# Mutating a nanobody against Lactococcus lactoylglutathione lyase

The target was lactoylglutathione lyase from Lactococcus, possibly a single domain of it. The site was a stretch of β-strands and adjoining loops, where hydrophobic side chains lay among small polar ones.

Target sequence: MITLNVNSLVNAEIFWKTLGLEDEIALNEAPESVPQNLAVEVKHLKEIYDKVVDLGLALSPITATADHRQLFSFVGPEGNLFILIEQEQK

Starting nanobody (VHH): QVKLEESGGGLVQAGGSLRLSCAASGSTSSLYVMGWFRQAPGKEREFVADILLLFGITYYADSVKGRFTIYRDNYKNTVYLQMNSLKPEDTAVYYCNAFDLDDGENYWGQGTQVTVSS

Backbone model:
């Protein structure tokens, strides 16, 4: 789980719940927060990818890390670049 | 570790152009994205442009779209920011940024000053 500073807590809660990632991201309201690059490990990466496509957000194609985990990135509503990496299974 | 070194800043008249360079050195094989942020005095650092190194896909802040172009040198770990039609509000210290997939870290340069006079 990562902590994300957001300008609008309400909008961010809706967004991450829409992606099904409310358990992976803890939100902190910080009105003067600025965009940054963030890596997030997620389950079900392809499902999330399809949701991001449906939202019309700018995103990369899916590729893989050197250890063969899938990843893609997208630009969130406050300008952060999120790099989503599929979590290793036990 | 990754080191980033910016260059190309300076003083320029409004309407002019500058090209910034950022050379990455060290353990660069797992860099995913490189980009530029800027900080004007008394303001917070803001995003300017990114390039995804594998894909060549670029992203721009709305305030610079159509005026700035980020691109990379295919033969070096160097990215450039071509800044055209410069305005006084573009005056800032410009910082190079890189994100490394291997350690999950953001790296920052020391910054290069850009000053646009009216």
């Amino acid at each position: 789980m990562i902590t994300l500073n957001v300008n609008s807590l309400v909008n961010a809660e809706i967004f991450w719940k829409t992606l099904g990632l409310e358990d992976e991201i803890a939100l902190n309201e910080a009105p003067e927060s600025v965009p940054q690059n963030l890596a997030v490990e997620v389950k079900h990466l392809k499902e999330i990818y399809d949701k991001v496509v449906d939202l019309g957000l700018a995103l990369s194609p899916i590729t893989a890390t050197a250890d063969h985990r899938q990843l893609f990135s997208f630009v969130g509503p406050e300008g952060n670049l999120f790099i989503l990496i599929e979590q290793e299974q036990k | 570790q990754v080191k980033l070194e910016e260059s190309g800043g300076g003083l320029v008249q409004a309407g002019g152009s500058l090209r910034l360079s950022c050379a990455a050195s060290g353990s660069t094989s797992s860099l995913y994205v490189m980009g530029w942020f800027r900080q004007a005095p008394g303001k917070e650092r803001e995003f300017v442009a990114d390039i995804l190194l594998l894909f060549g896909i670029t992203y721009y802040a709305d305030s610079v779209k159509g005026r700035f172009t980020i691109y990379r040198d295919n033969y070096k770990n160097t990215v450039y920011l071509q800044m055209n039609s410069l305005k006084p509000e573009d005056t800032a210290v410009y910082y190079c940024n890189a994100f490394d997939l291997d350690d999950g870290e953001n790296y920052w340069g020391q910054g290069t000053q850009v000053t646009v006079s009216s």

Residues are numbered sequentially along each chain, without an antibody numbering scheme. All structures and effects here were computed, and none was confirmed by experiment. Each design was made from, and compared with, the best one so far, called the current lead.

## Leu54 to Asp and Phe55 to Ser

Mutating Leu54 to Asp and Phe55 to Ser in CDR2 was predicted to stabilize the complex, and both were carried forward. Leu54 had rested against target Thr63, and Phe55 against Ser60, Pro61 and Thr63. Neither replacement touched the target consistently, but binder Phe37, Arg45 and Ile57 now reached target Pro35, Val34 and Ser60, respectively. The smaller, polar pair may have let the nanobody settle differently.

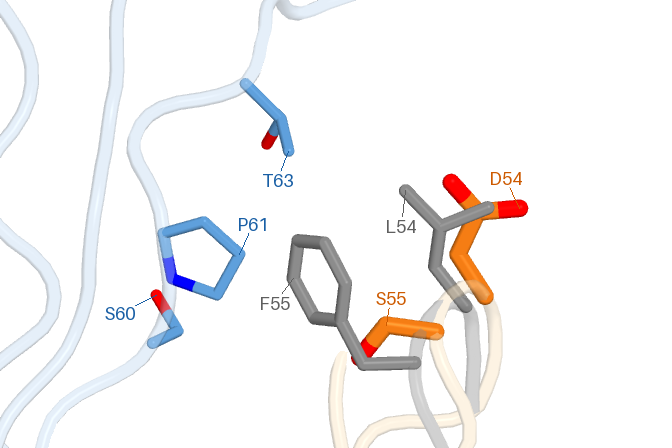
Leu54 to Asp and Phe55 to Ser, with old side chains gray, new ones orange, and target Ser60, Pro61 and Thr63 blue. Each close-up shows one of several predicted models, with close polar atoms joined by dashes; the text follows the consensus of the predictions, so the two can differ.

## Val33 to Phe and Asn106 to His

With Val33 to Phe in CDR1 and Asn106 to His in CDR3, predicted affinity was much lower. Val33 had contacted target Leu81, while Asn106 had hydrogen-bonded to target Asn37, including its backbone. The variant could not be placed reliably, so crowding by the phenyl ring and loss of those bonds remained only possibilities.

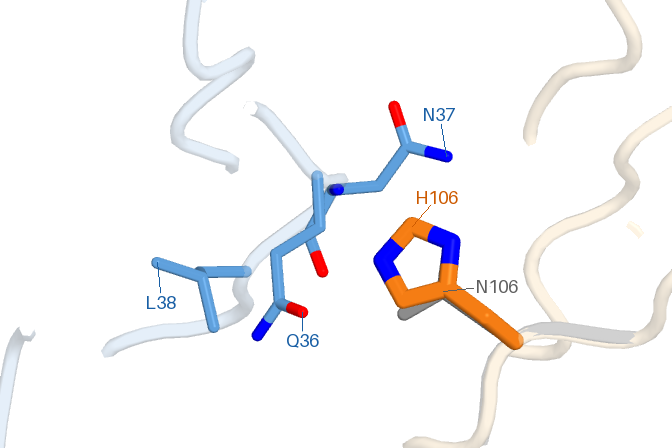
Asn106 to His, superposed on the current lead's pose, beside target Gln36, Asn37 and Leu38.

## Tyr59 to Phe and Leu101 to Tyr

Combining Tyr59 to Phe in CDR2 with Leu101 to Tyr in CDR3 was predicted to weaken binding. Phe59 still covered target Ala58, Val75 and Leu81 but, lacking the hydroxyl, lost the hydrogen bonds to Ser73 and the Ser60 backbone. Tyr101 leaned on target Thr65, which leucine had only grazed, and framework contacts with target Glu32 and Val34 disappeared. The missing hydroxyl was a plausible cause, though it was not tested alone.

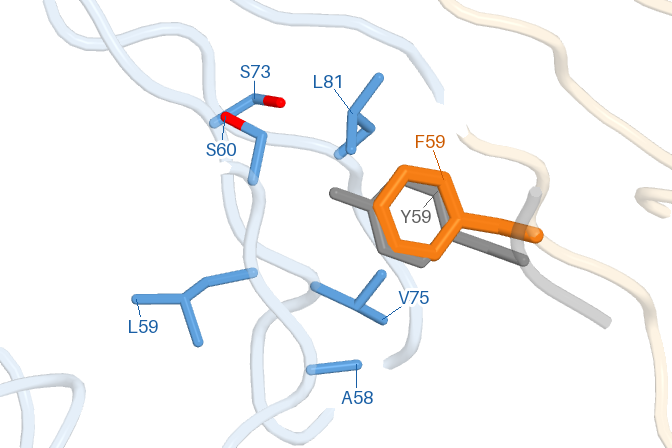
Tyr59 to Phe among target Ala58, Ser60, Ser73, Val75 and Leu81.

## Tyr32 to Met

Tyr32 to Met in CDR1 was predicted to destabilize the complex severely. The tyrosine had lain against target Leu71, Ser73 and Ile83 and hydrogen-bonded to Ser73. No dependable pose emerged with methionine, suggesting that a flexible hydrophobic chain could not replace a rigid ring with a polar tip.

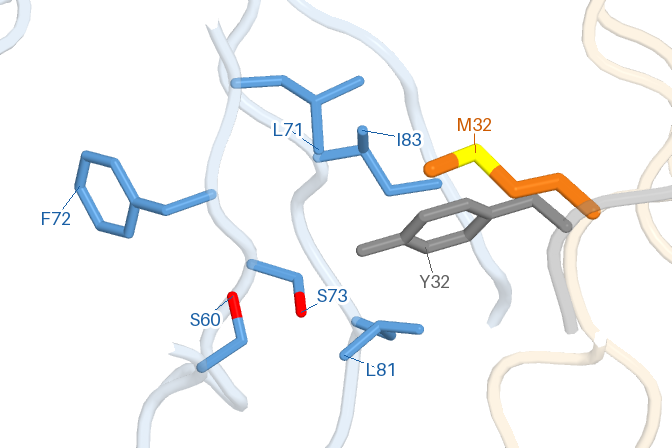
Tyr32 to Met near target Leu71, Ser73 and Ile83.

## Tyr32 to Met and Val33 to Tyr

Pairing Tyr32 to Met with Val33 to Tyr in CDR1 gave far lower predicted affinity. The original residues had spanned target Leu71, Ser73, Leu81 and Ile83, whereas the variant's placement was uncertain. A tyrosine one position along evidently did not compensate for the one removed.

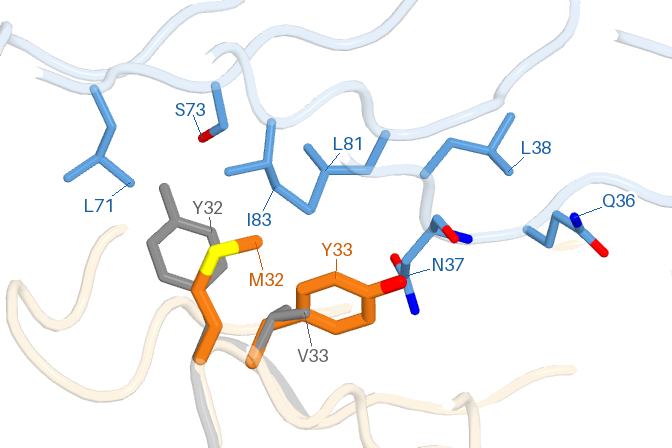
Tyr32 to Met and Val33 to Tyr, overlaid on the current lead's pose, with target Leu71, Ser73, Leu81 and Ile83.

## Tyr32 to Val and Phe99 to Glu

Tyr32 to Val in CDR1 together with Phe99 to Glu in CDR3 was predicted to weaken binding greatly. Both rings had met target Ile83, and Phe99 had also touched target Asn37 and Ala39. Burying a carboxylate there would probably be costly, but with Tyr32 also gone and no trustworthy pose, its share could not be judged.

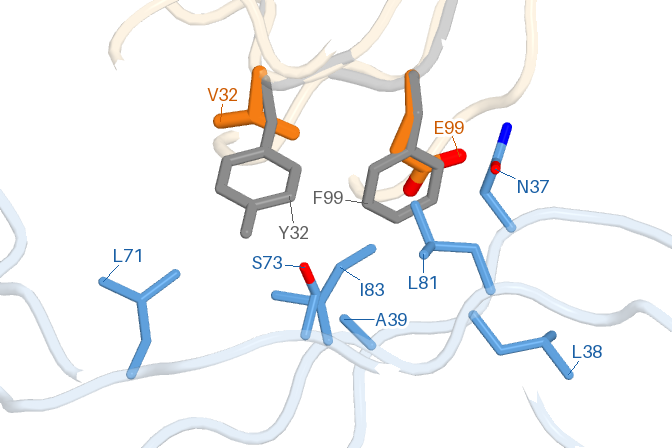
Tyr32 to Val and Phe99 to Glu, superposed on the current lead's pose, near target Asn37, Ala39, Ser73 and Ile83.

## Asp50 to Trp and Tyr59 to Thr

After the CDR2 mutations Asp50 to Trp and Tyr59 to Thr, predicted affinity fell steeply. Asp50 had only brushed target Asn37 and Leu81, whereas Tyr59 had supplied hydrogen bonds and covered target Ala58, Val75 and Leu81. The binding mode became uncertain, and either the added bulk or the lost ring could have been responsible.

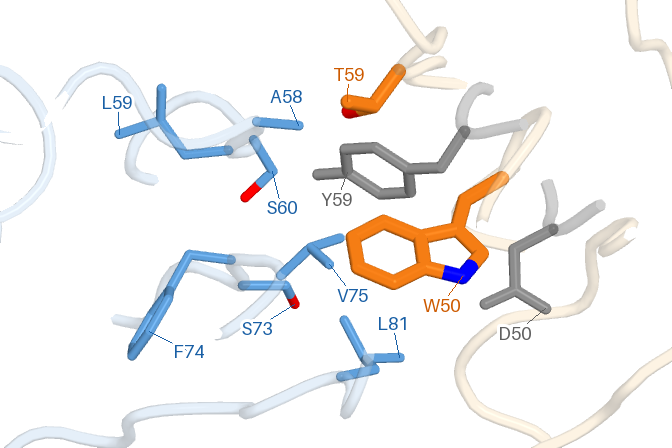
Asp50 to Trp and Tyr59 to Thr beside target Ala58, Ser60, Val75 and Leu81.

## Asn106 to Phe

Asn106 to Phe in CDR3 was predicted to strengthen binding, and this design became the current lead. Hydrogen bonds to target Asn37 gave way to a ring lying across Asn37, Leu38, Ala39 and Ile83. Burying this largely nonpolar patch probably outweighed the lost bonds, particularly as binder Asp50 now hydrogen-bonded to Asn37. Elsewhere, binder Phe99 reached target Ile85, while binder Val33 left target Leu81.

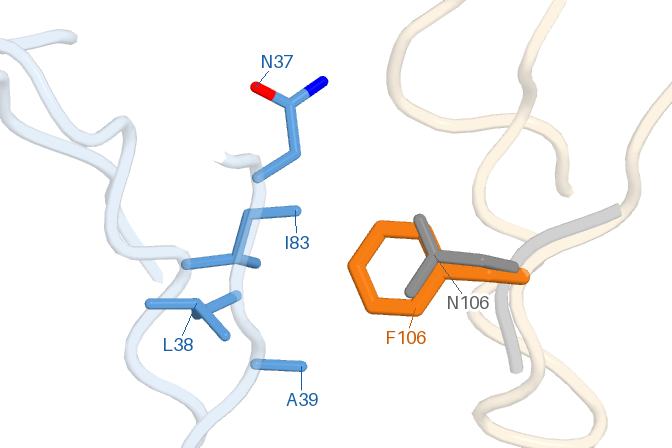
Asn106 to Phe, with the old binder superposed on the new pose, against target Asn37, Leu38, Ala39 and Ile83.

## Asp50 to Tyr

Changing Asp50 to Tyr in CDR2 was predicted to destabilize the complex markedly. Tyrosine kept a hydrogen bond to target Asn37 and added contact with Leu81. However, binder Phe47, Phe99 and Leu101 lost their packing against target Pro35, Ile85 and Leu71, respectively. The larger residue may have fitted locally at the expense of the wider interface.

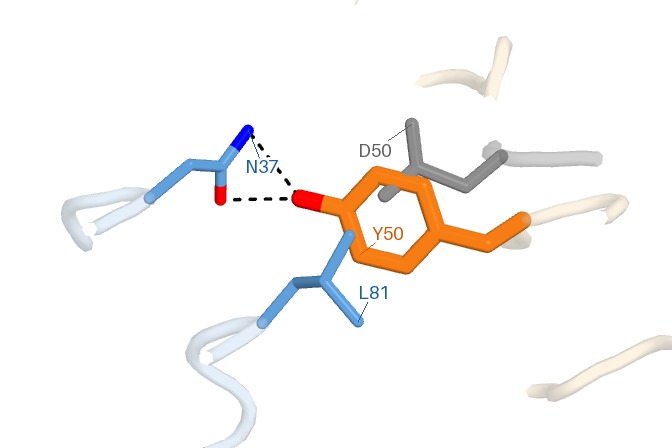
Asp50 to Tyr with target Asn37 and Leu81.

## Ile57 to Leu and Phe106 to Trp

The design carrying Ile57 to Leu in CDR2 and Phe106 to Trp in CDR3 had lower predicted affinity. Leu57 preserved the contact with target Ser60, and Trp106 retained target Asn37, Leu38 and Ile83 but lost Ala39. The indole perhaps suited this patch less well, although an effect of Leu57 could not be excluded.

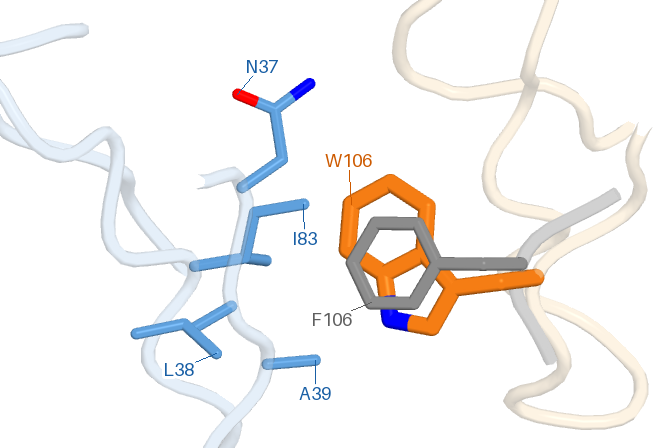
Phe106 to Trp beside target Asn37, Leu38, Ala39 and Ile83.

## Tyr59 to Gly

Tyr59 to Gly in CDR2 was predicted to weaken binding sharply. In the current lead, the ring sat on target Val75 and Leu81, and without it no convincing pose was found. Glycine presumably left that hydrophobic surface uncovered and may also have loosened the binder's backbone.

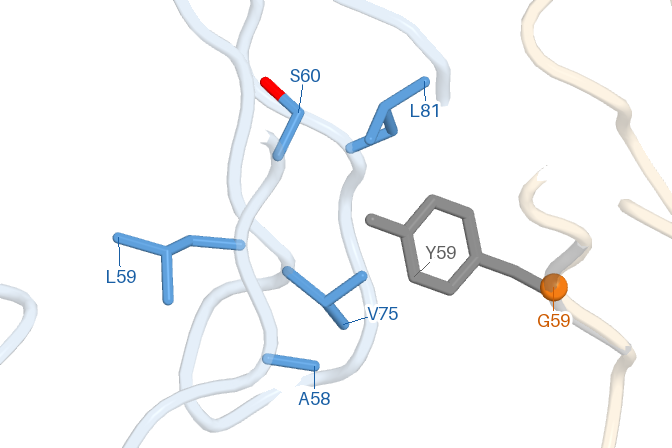
Tyr59 to Gly, overlaid on the current lead's pose, near target Ala58, Val75 and Leu81.

## Asn97 to Ser

Asn97 to Ser in CDR3 left predicted affinity essentially unchanged and was not kept. Both side chains merely skimmed target Asn37, consistent with a minor role. A new contact between binder Glu46 and target Val34 brought no evident benefit.

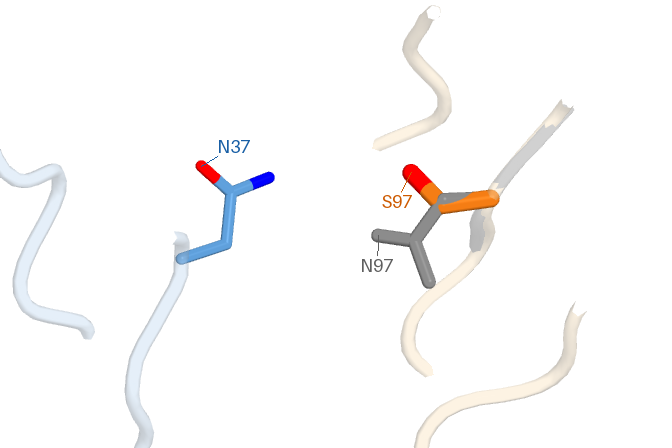
Asn97 to Ser beside target Asn37.

## Tyr32 to Ser

For Tyr32 to Ser in CDR1, predicted affinity was far lower. The variant had no well-defined placement. Serine retained a hydroxyl but was probably too short to reach target Ser73 or to cover Leu71 and Ile83 as the tyrosine had.

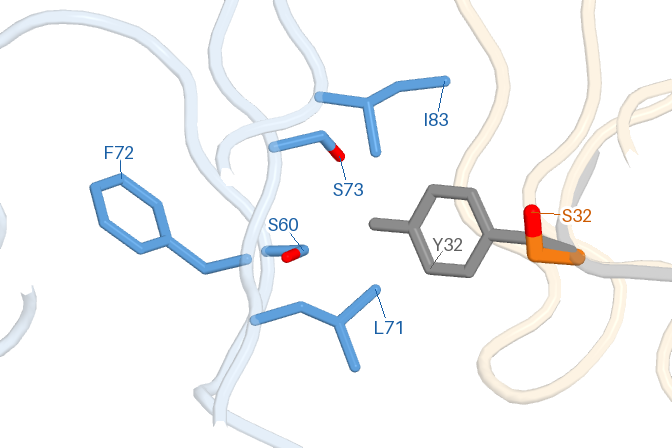
Tyr32 to Ser, superposed on the current lead's pose, with target Leu71, Ser73 and Ile83.

## Gly104 to Thr

Gly104 to Thr in CDR3 was predicted to stabilize the complex and joined the current lead. Glycine had made no lasting contact, whereas threonine met target Ile85, plausibly offering its methyl group to that hydrophobic side chain. Binder Tyr32 and Glu46 also gained contacts with target Thr63 and Val34, respectively, and the binder's Arg45 backbone hydrogen-bonded to target Gln36.

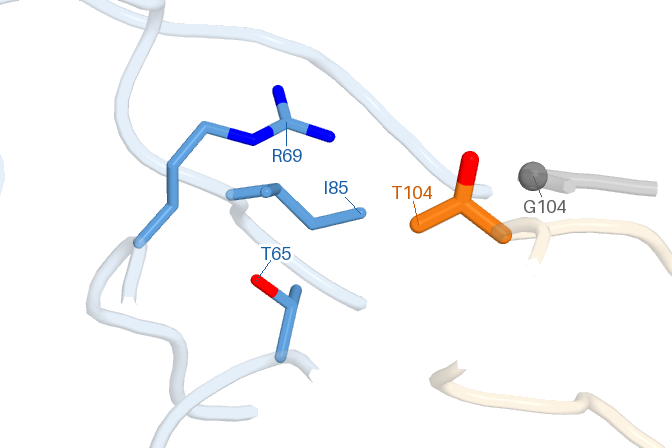
Gly104 to Thr near target Thr65, Arg69 and Ile85.

## Ser55 to Trp and Leu101 to Thr

With Ser55 to Trp in CDR2 and Leu101 to Thr in CDR3, predicted affinity was higher, and both were retained. Unlike serine, Trp55 lay against target Ser60, Pro61 and Thr63. Thr101 gave up leucine's packing on target Leu71, only grazing it and the loop from Ala64 to Ala66.

An indole against proline was an attractive explanation, but neither mutation was isolated. The original Phe55 had touched the same residues, so the earlier gain on replacing it along with Leu54 did not mean that rings were unsuitable here.

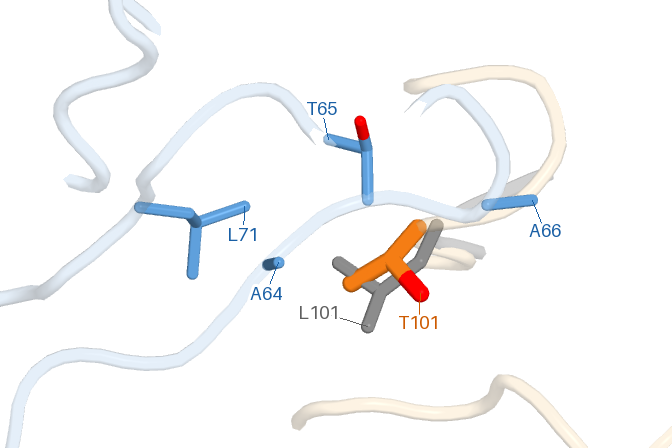
Leu101 to Thr beside target Ala64, Thr65, Ala66 and Leu71.

## Leu52 to Asn

Mutating Leu52 to Asn in CDR2 was predicted to weaken binding greatly. Leucine had pressed against target Ser60, while asparagine made only glancing contact with Ser60 and Ser73. Binder Asp102 also lost target Ala66. A partly buried amide without good partners might have been costly, but these modest contact changes did not explain so large a loss.

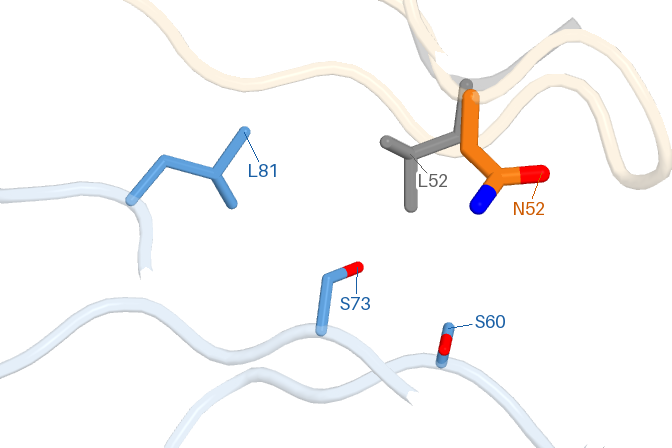
Leu52 to Asn among target Ser60, Ser73 and Leu81.

## Tyr59 to Arg

Tyr59 to Arg in CDR2 was predicted to destabilize the complex. Arginine kept contact with target Val75 and Leu81 and hydrogen-bonded to Asn37 and the Gly79 backbone, but it lost Ala58. Hydrogen bonds from binder Arg45 and Asn97 to the target also disappeared. The new polar contacts apparently did not make up for the ring's fit.

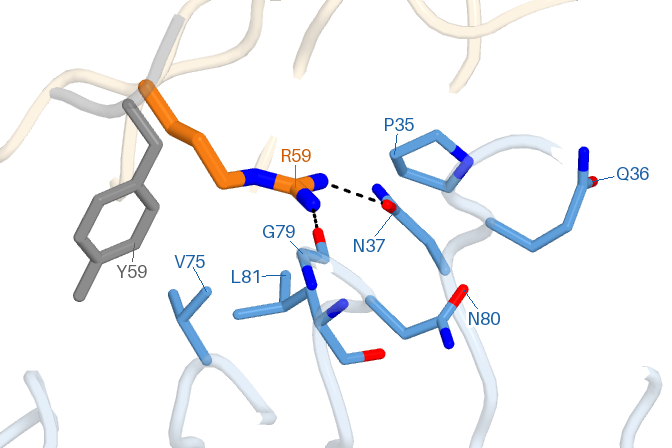
Tyr59 to Arg with target Asn37, Val75, Gly79 and Leu81.

## The final design

The best design was the one that introduced Trp55 and Thr101. Relative to the start, it carried Leu54 to Asp, Phe55 to Trp, Leu101 to Thr, Gly104 to Thr and Asn106 to Phe. Its predicted affinity was far higher, and its interface was modelled with confidence.

Final sequence: QVKLEESGGGLVQAGGSLRLSCAASGSTSSLYVMGWFRQAPGKEREFVADILLDWGITYYADSVKGRFTIYRDNYKNTVYLQMNSLKPEDTAVYYCNAFDTDDTEFYWGQGTQVTVSS

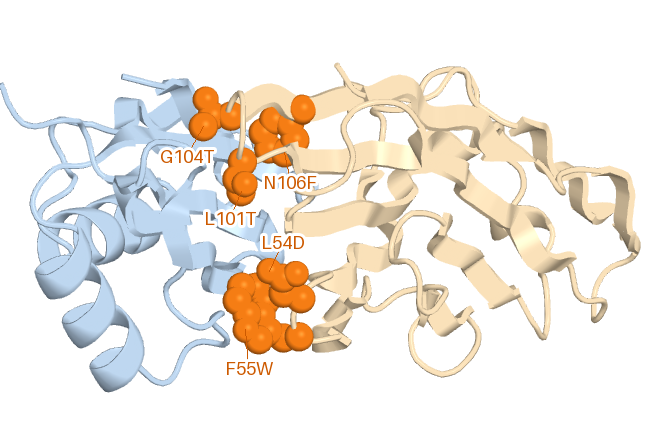
The final complex, with the target pale blue, the binder pale orange, and side chains that differ from the start as orange spheres.

## What this target wants from a binder

The predictions favored aromatic side chains over the target's hydrophobic strands. Binder Tyr32 covered target Leu71 and Ile83 while hydrogen-bonding to Ser60 and Ser73. Binder Tyr59 covered target Val75 and Leu81, and Phe106 spanned target Asn37 to Ala39 and Ile83. Binder Phe99 shared that last patch, although it was never mutated alone.

Around this core, they favored leucine at binder position 52, aspartate over a bulky ring at 50, facing target Asn37, and threonine over glycine at 104, beside target Ile85. Trp55 and Thr101 were supported only as a pair, and Asp54 only in combination. Position 97 tolerated serine, and the binder's framework added contacts along target Val34 to Asn37.

The predictions disfavored every design that replaced Tyr32 or Tyr59, enlarged position 50 or made position 52 polar. Rings at 33, glutamate at 99 and histidine or tryptophan at 106 were suspect, but appeared only in double mutants. As Tyr50 and Arg59 suggested, extra local contacts were no guarantee of higher predicted affinity when others were lost across the interface.